Researcher: The target is a CheW-like domain-containing protein from Carnobacteriaceae: MQLIVFKLKEHFYGFETENIEEITTTLKETVIPQGPSWTKGLVNLRGQIMTLIDLEIVLNGSSTSKNIWYNNTIIVNREDNPVAFMVGKVIGVTDIDTDQIQMMNEEMNMLVSGYVFAYNEMVSIIELESILIEKEEVS

The starting minibinder is: LSPRRRAIFFASVRAIRELVRILREELGEYLTDYEKAMVDYADRKVNMFGDDPDLDDYHDALIARLALERVLGKARERRAQ

Predicted structure:
Amino acid sequence: MQLIVFKLKEHFYGFETENIEEITTTLKETVIPQGPSWTKGLVNLRGQIMTLIDLEIVLNGSSTSKNIWYNNTIIVNREDNPVAFMVGKVIGVTDIDTDQIQMMNEEMNMLVSGYVFAYNEMVSIIELESILIEKEEVS
Amino acid sequence: LSPRRRAIFFASVRAIRELVRILREELGEYLTDYEKAMVDYADRKVNMFGDDPDLDDYHDALIARLALERVLGKARERRAQ
Repeated sequence: MQLIVFKLKEHFYGFETENIEEITTTLKETVIPQGPSWTKGLVNLRGQIMTLIDLEIVLNGSSTSKNIWYNNTIIVNREDNPVAFMVGKVIGVTDIDTDQIQMMNEEMNMLVSGYVFAYNEMVSIIELESILIEKEEVS
Repeated sequence: LSPRRRAIFFASVRAIRELVRILREELGEYLTDYEKAMVDYADRKVNMFGDDPDLDDYHDALIARLALERVLGKARERRAQ
């Protein structure tokens, strides 16, 4: 399994690289009036319009946004439905042995599929499909 | 932090400290370099916690404890081989 590892404020997270289309810098959004709190707005990347999602709000519910944590945008495209995630600093891409993934049995965040140690930090592996399904249910 | 989660947090901190001691002092020759780094991570985390833990501290302590419990199990298996 290959992960892209990134920081989100003070914690480390990983996406599987399979669905990642692009990693770029910060993007300028157009605000969606009365949009969900987890949405920063719409961005136009080379003519392609997509939602910019505040991943900190999605994972941790925090409404306190600090521009100092937003450094990179990760573009995920699943089934021709691209979305953009606000993240902090991208640390790197690493290969993970699935035997190194640990699970928690109780009170797990439904969006976290497991934990792995990488880059001398404990990395929360994020289930992208669960994020997309959860946001459809709210909208 | 609820009183229950606060109690679990401090119990986890005590468990982490004991696990770090056991893994370094008794099972060190059975740890991989990867596992030694995990022990060092857990030791750093537990020494950074304050007296008034929040929900992030609670989750970090539980995750670190589980990581070291897995390392302990693997180290004991290697010793038994």

Modeller: Every structure and binding change here is computed rather than measured, reflecting how a structure prediction model rates each variant's interface.

Researcher: How would binding to the target shift if the binder took on Y41T, in helix 2?

Modeller: It would likely weaken a great deal. The binder's Tyr41 lies against the target's Phe117, Glu121 and Met122, all on strands. With threonine, the binder cannot be placed reliably, probably because such a short side chain cannot span the surface the ring covers.

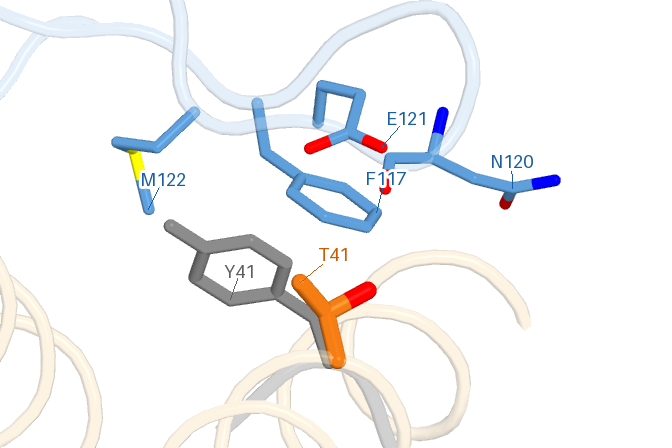
Y41T overlaid on the parent's pose near target Phe117, Asn120, Glu121 and Met122, with the old side chain gray, the new one orange and target residues blue. Dashes in these pictures mark polar contacts in a single prediction; the description keeps to bonds found in a majority of the models.

Researcher: Would A42G, next door, hurt how this binder sticks to the target?

Modeller: No, it should help, actually, and this variant becomes the parent. Neither alanine nor glycine keeps a steady contact with the target. Over in helix 3, the binder's Leu66 gains packing against target Gln102, while its Ile63 loses target Met104. Removing the methyl group may let the helices settle differently, but the contacts don't clearly explain the gain.

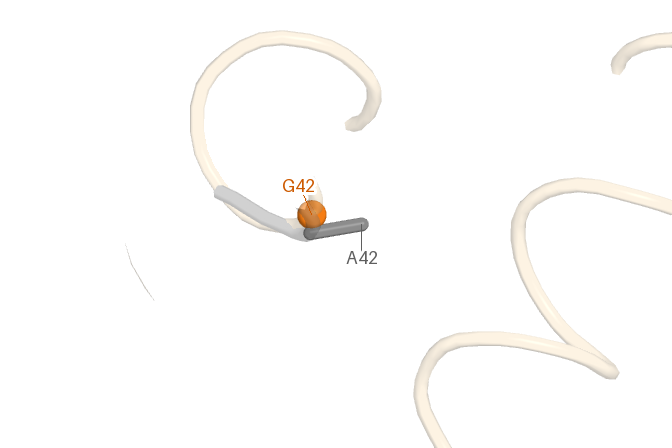
A42G, with no target residue near enough to be drawn.

Researcher: So if I introduce H59Y in helix 3, does binding go down?

Modeller: Yes, predicted binding drops sharply. In the parent, His59 rests against Met108 in a target loop, whereas the tyrosine variant has no dependable binding pose. The larger ring may not fit there.

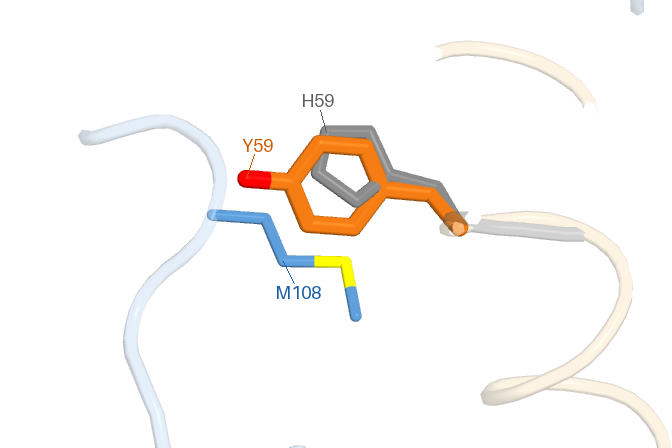
H59Y overlaid on the parent's pose, beside target Met108.

Researcher: How should the H59R variant be ranked against the parent in binding the target?

Modeller: Far below it, by prediction. Histidine's contact with target Met108 again gives way to an uncertain placement. Arginine is long and charged, and like tyrosine it reaches farther than histidine, which suggests this spot suits a compact side chain.

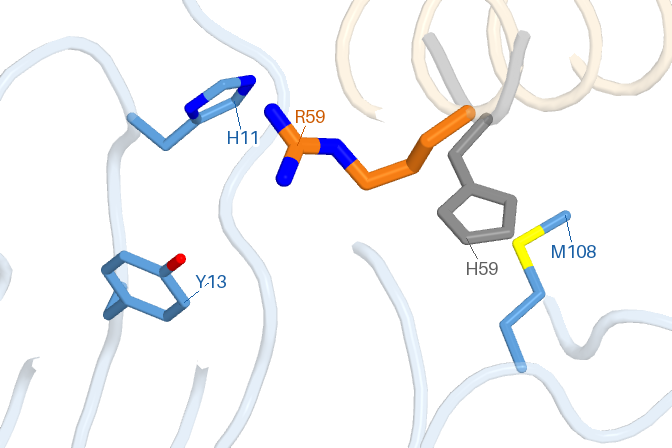
H59R overlaid on the parent's pose, with target His11, Tyr13 and Met108.

Researcher: How would binding shift with R70W, farther along helix 3?

Modeller: It would probably strengthen. The binder's Arg70 hydrogen-bonds to the backbone of target Asp99 and Ile101 and leans on Gln102. Tryptophan keeps only the Gln102 packing. Meanwhile, binder Leu66 picks up target Tyr115, and binder Ile63 loses its backbone hydrogen bond to Gln102. The broad indole face and the added nonpolar packing may outweigh the lost bonds. The parent now carries A42G and R70W.

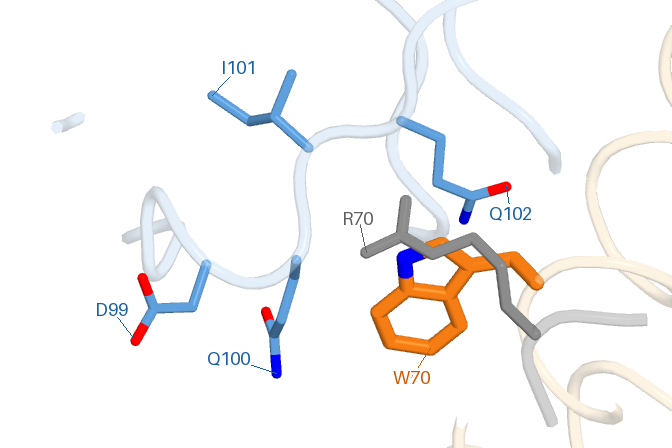
R70W with target Asp99, Gln100, Ile101 and Gln102.

Researcher: Would L62Y, also in helix 3, hurt binding?

Modeller: Yes, it's predicted to hurt badly. The binder's Leu62 sits against target Met108, a good nonpolar pairing. Tyrosine only grazes target Met104 and Glu107, and binder Leu66 comes away from target Gln102 and Tyr115. The bulkier ring may disturb how this stretch of helix is seated.

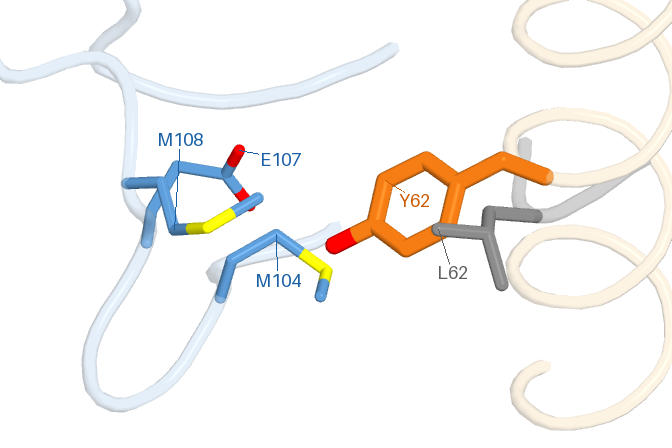
L62Y with target Met104, Glu107 and Met108.

Researcher: If I introduce Y41L, does binding go down?

Modeller: Yes, it is expected to fall steeply. Tyrosine covers target Phe117, Glu121 and Met122, but leucine yields no trustworthy complex. Taken with the threonine result, this suggests that being nonpolar is not enough, and that the patch needs tyrosine's reach or flat ring.

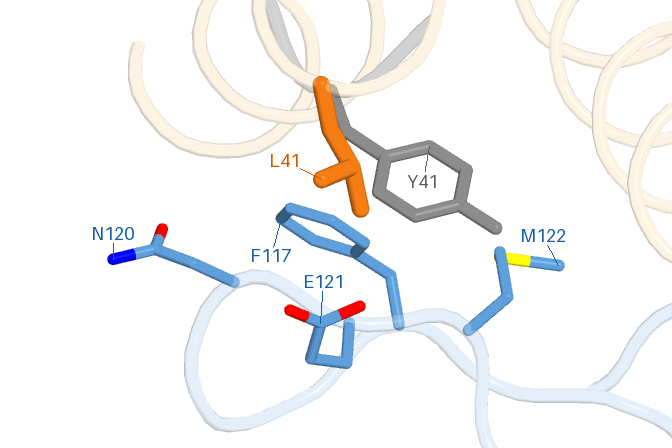
Y41L overlaid on the parent's pose, with target Phe117, Asn120, Glu121 and Met122.

Researcher: Where should Y34N, in helix 2, rank against the parent?

Modeller: Below it in predicted binding. The binder's Tyr34 packs against target Gln100 and Phe117 and hydrogen-bonds to the Phe117 backbone. Asparagine merely brushes those two residues. It can form hydrogen bonds, but is probably too short to make this one.

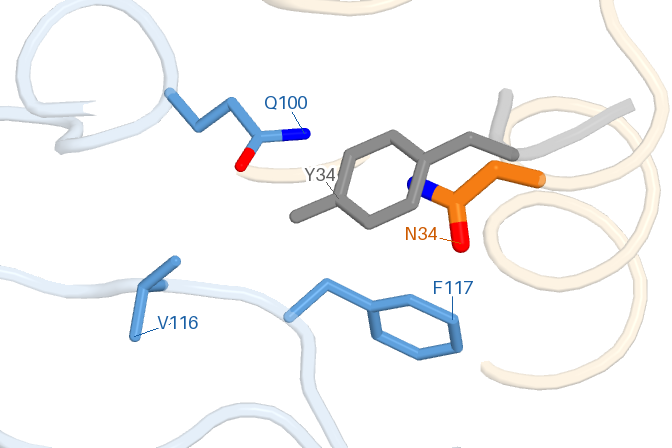
Y34N with target Gln100, Val116 and Phe117.

Researcher: How would binding shift with H59Y, now that the parent has Trp70?

Modeller: It would likely weaken greatly again. His59 still meets target Met108 in this parent, and tyrosine still leaves the binder's position unresolved. The mutation at position 70 does not appear to make the larger ring acceptable.

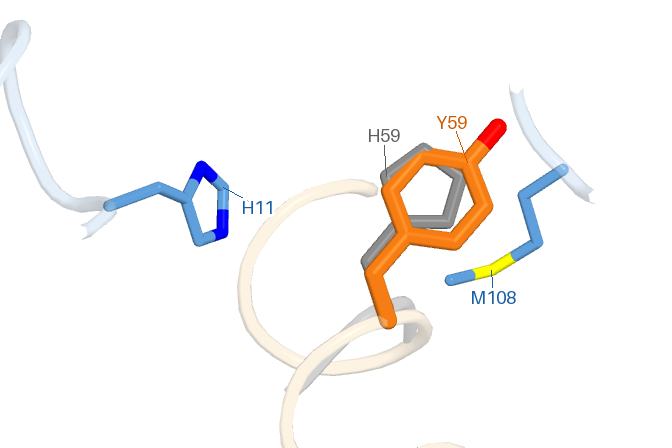
H59Y overlaid on the parent's pose, with target His11 and Met108.

Researcher: Would L62H hurt how the binder sticks?

Modeller: Yes, the predicted loss is large. Histidine touches target Met108 as leucine does, but binder His59 and Ile63 both lose that methionine, and binder Leu66 loses target Gln102. New contacts, from binder Asp56 to target Glu10 and binder His59 to target His11, apparently don't compensate. As with tyrosine, a ring bearing polar atoms seems a poor substitute for leucine in this nonpolar cluster.

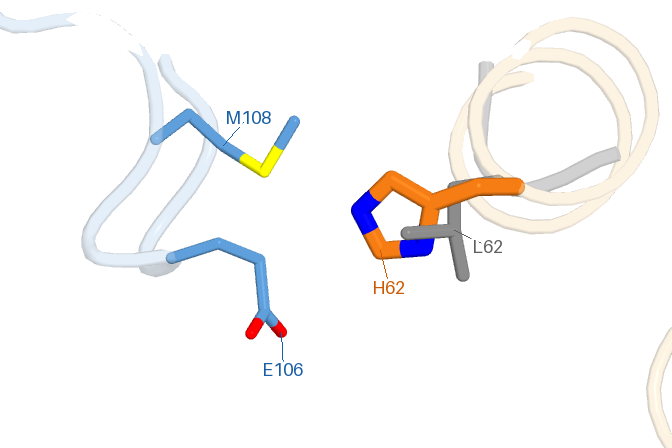
L62H with target Glu106 and Met108.

Researcher: So if I introduce Y34E, does binding go down?

Modeller: Yes, modelled binding drops heavily. Where tyrosine holds target Gln100 and Phe117, glutamate leaves no convincing bound arrangement. It has no ring to lay against the phenylalanine, and its charged carboxylate cannot donate a hydrogen bond as a hydroxyl can. Either difference could matter.

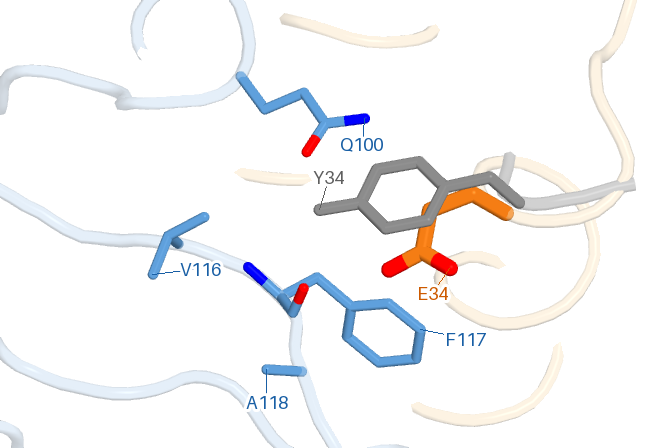
Y34E overlaid on the parent's pose, with target Gln100, Val116, Phe117 and Ala118.

Researcher: How should Y34Q be ranked against the parent?

Modeller: Far below it in computed binding. Glutamine hydrogen-bonds to target Gln100 and still contacts Phe117, but tyrosine's bond to the Phe117 backbone is gone, along with the aromatic ring. Those losses are plausible causes, though the contacts don't explain why it fares worse than asparagine.

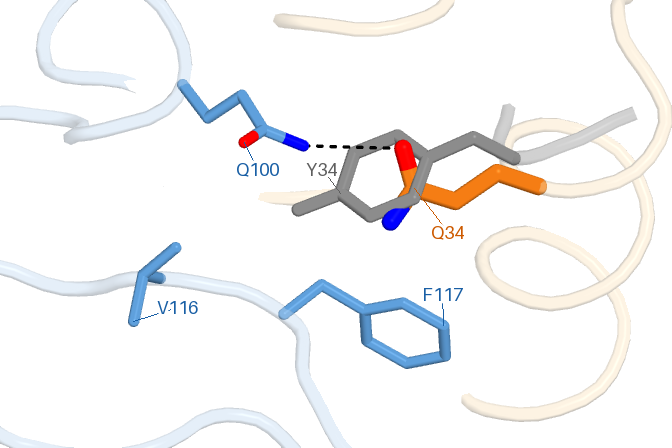
Y34Q with target Gln100, Val116 and Phe117.

Researcher: How would binding shift if helix 2 took on R44Q?

Modeller: It would likely become much weaker. The binder's Arg44 hydrogen-bonds to the backbone of Asn120 in a target loop and forms a salt bridge with target Glu121. With glutamine, how the binder docks becomes uncertain. Being neutral, glutamine cannot make the salt bridge, and it may fall short of the backbone too.

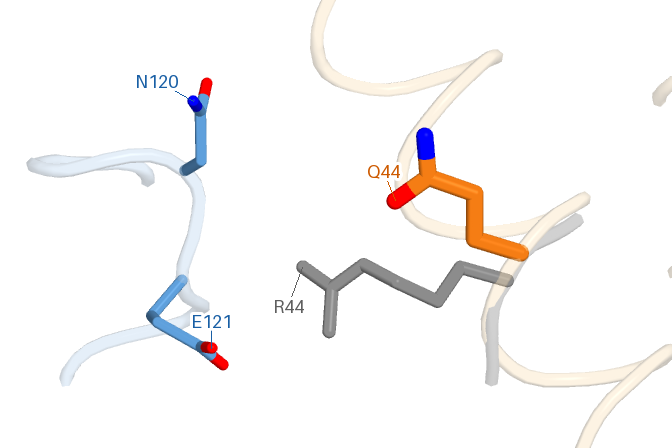
R44Q with target Asn120 and Glu121.

Researcher: Would I63M, in helix 3, hurt binding?

Modeller: Yes, it's predicted to hurt. The binder's Ile63 nestles among target Met108, Tyr115 and Met122. Methionine keeps the latter two but loses Met108, as do binder His59 and Leu62. Instead, His59 meets target His11, and binder Asp56 meets target Glu10. Isoleucine's branched shape may support the packing around Met108 better than a flexible chain does.

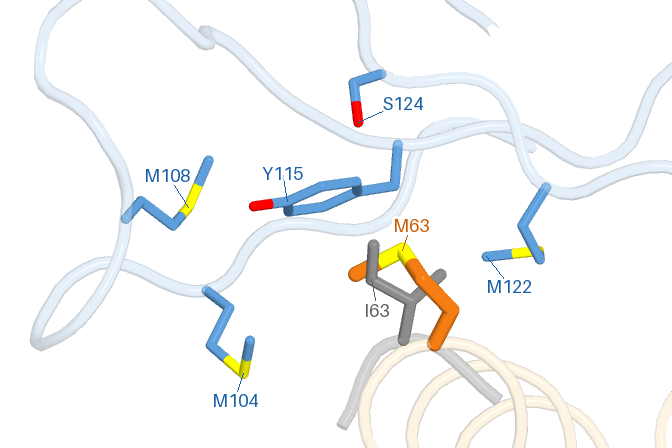
I63M with target Met104, Met108, Tyr115, Met122 and Ser124.

Researcher: If I introduce I63H instead, does binding go down?

Modeller: Yes, it drops in the prediction. Histidine also retains target Tyr115 and Met122 while giving up Met108, and binder His59 loses Met108 with it. Two chemically different replacements share that loss, which suggests isoleucine's value lies in bridging all three target residues.

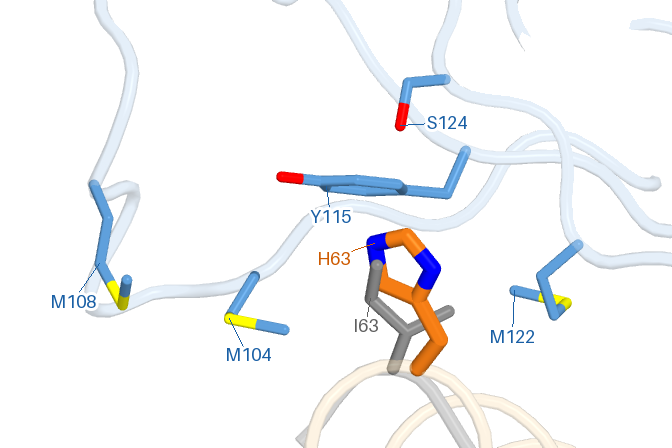
I63H with target Met104, Met108, Tyr115, Met122 and Ser124.

Researcher: How should Y34S be ranked against the parent?

Modeller: Far below it in expected binding. Tyrosine's packing and backbone hydrogen bond at target Phe117 give way to a complex that cannot be modelled with confidence. Serine keeps a hydroxyl, but presumably holds it too far from the target, and it offers little surface to Gln100 or Phe117.

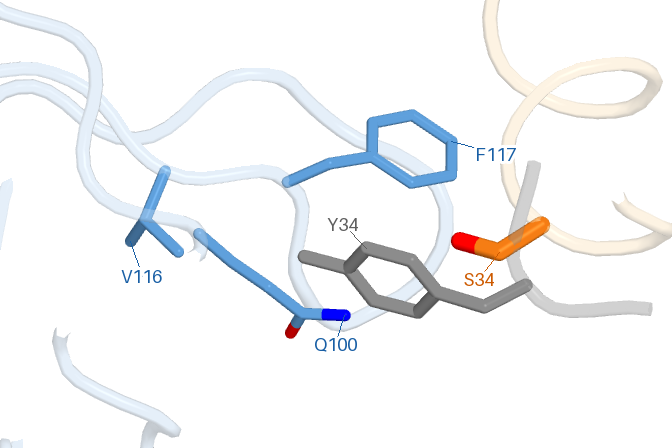
Y34S with target Gln100, Val116 and Phe117.

Researcher: Which design ranks best overall?

Modeller: The one carrying A42G and R70W, which has a confidently modelled interface and is predicted to bind far better than the start: LSPRRRAIFFASVRAIRELVRILREELGEYLTDYEKAMVDYGDRKVNMFGDDPDLDDYHDALIARLALEWVLGKARERRAQ

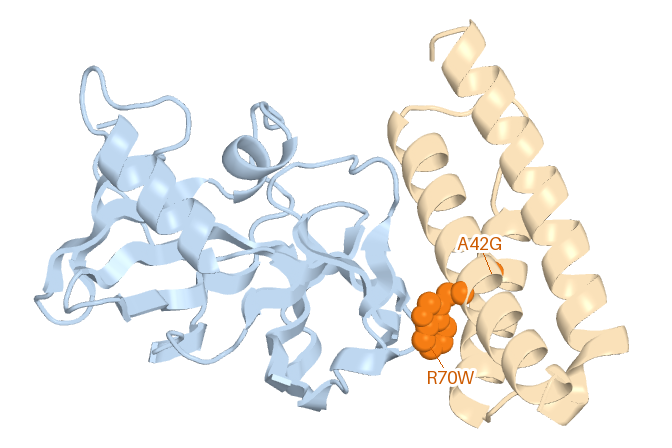
The whole final complex, with the target pale blue, the binder pale orange and the side chains that differ from the start as orange spheres.

Researcher: What does this target want from a binder?

Modeller: The predictions favor two helices covering the target's aromatic and methionine side chains, with polar anchors alongside. On binder helix 2, they favor tyrosine at both 34 and 41, joining Ala37 and Met38 around target Phe117, and arginine at 44 to engage target Asn120 and Glu121. Glycine is preferred to alanine at 42, apparently indirectly.

On binder helix 3, they favor compact His59, aliphatic Leu62 and branched Ile63 gathered around target Met108. Binder Leu66 covers target Gln102, Met104 and Tyr115, and at position 70, beside Gln102, tryptophan is preferred to arginine. They argue against shrinking either tyrosine, trading Arg44 for a shorter neutral residue, lengthening position 59, putting polar rings at 62, or loosening the cluster around target Met108.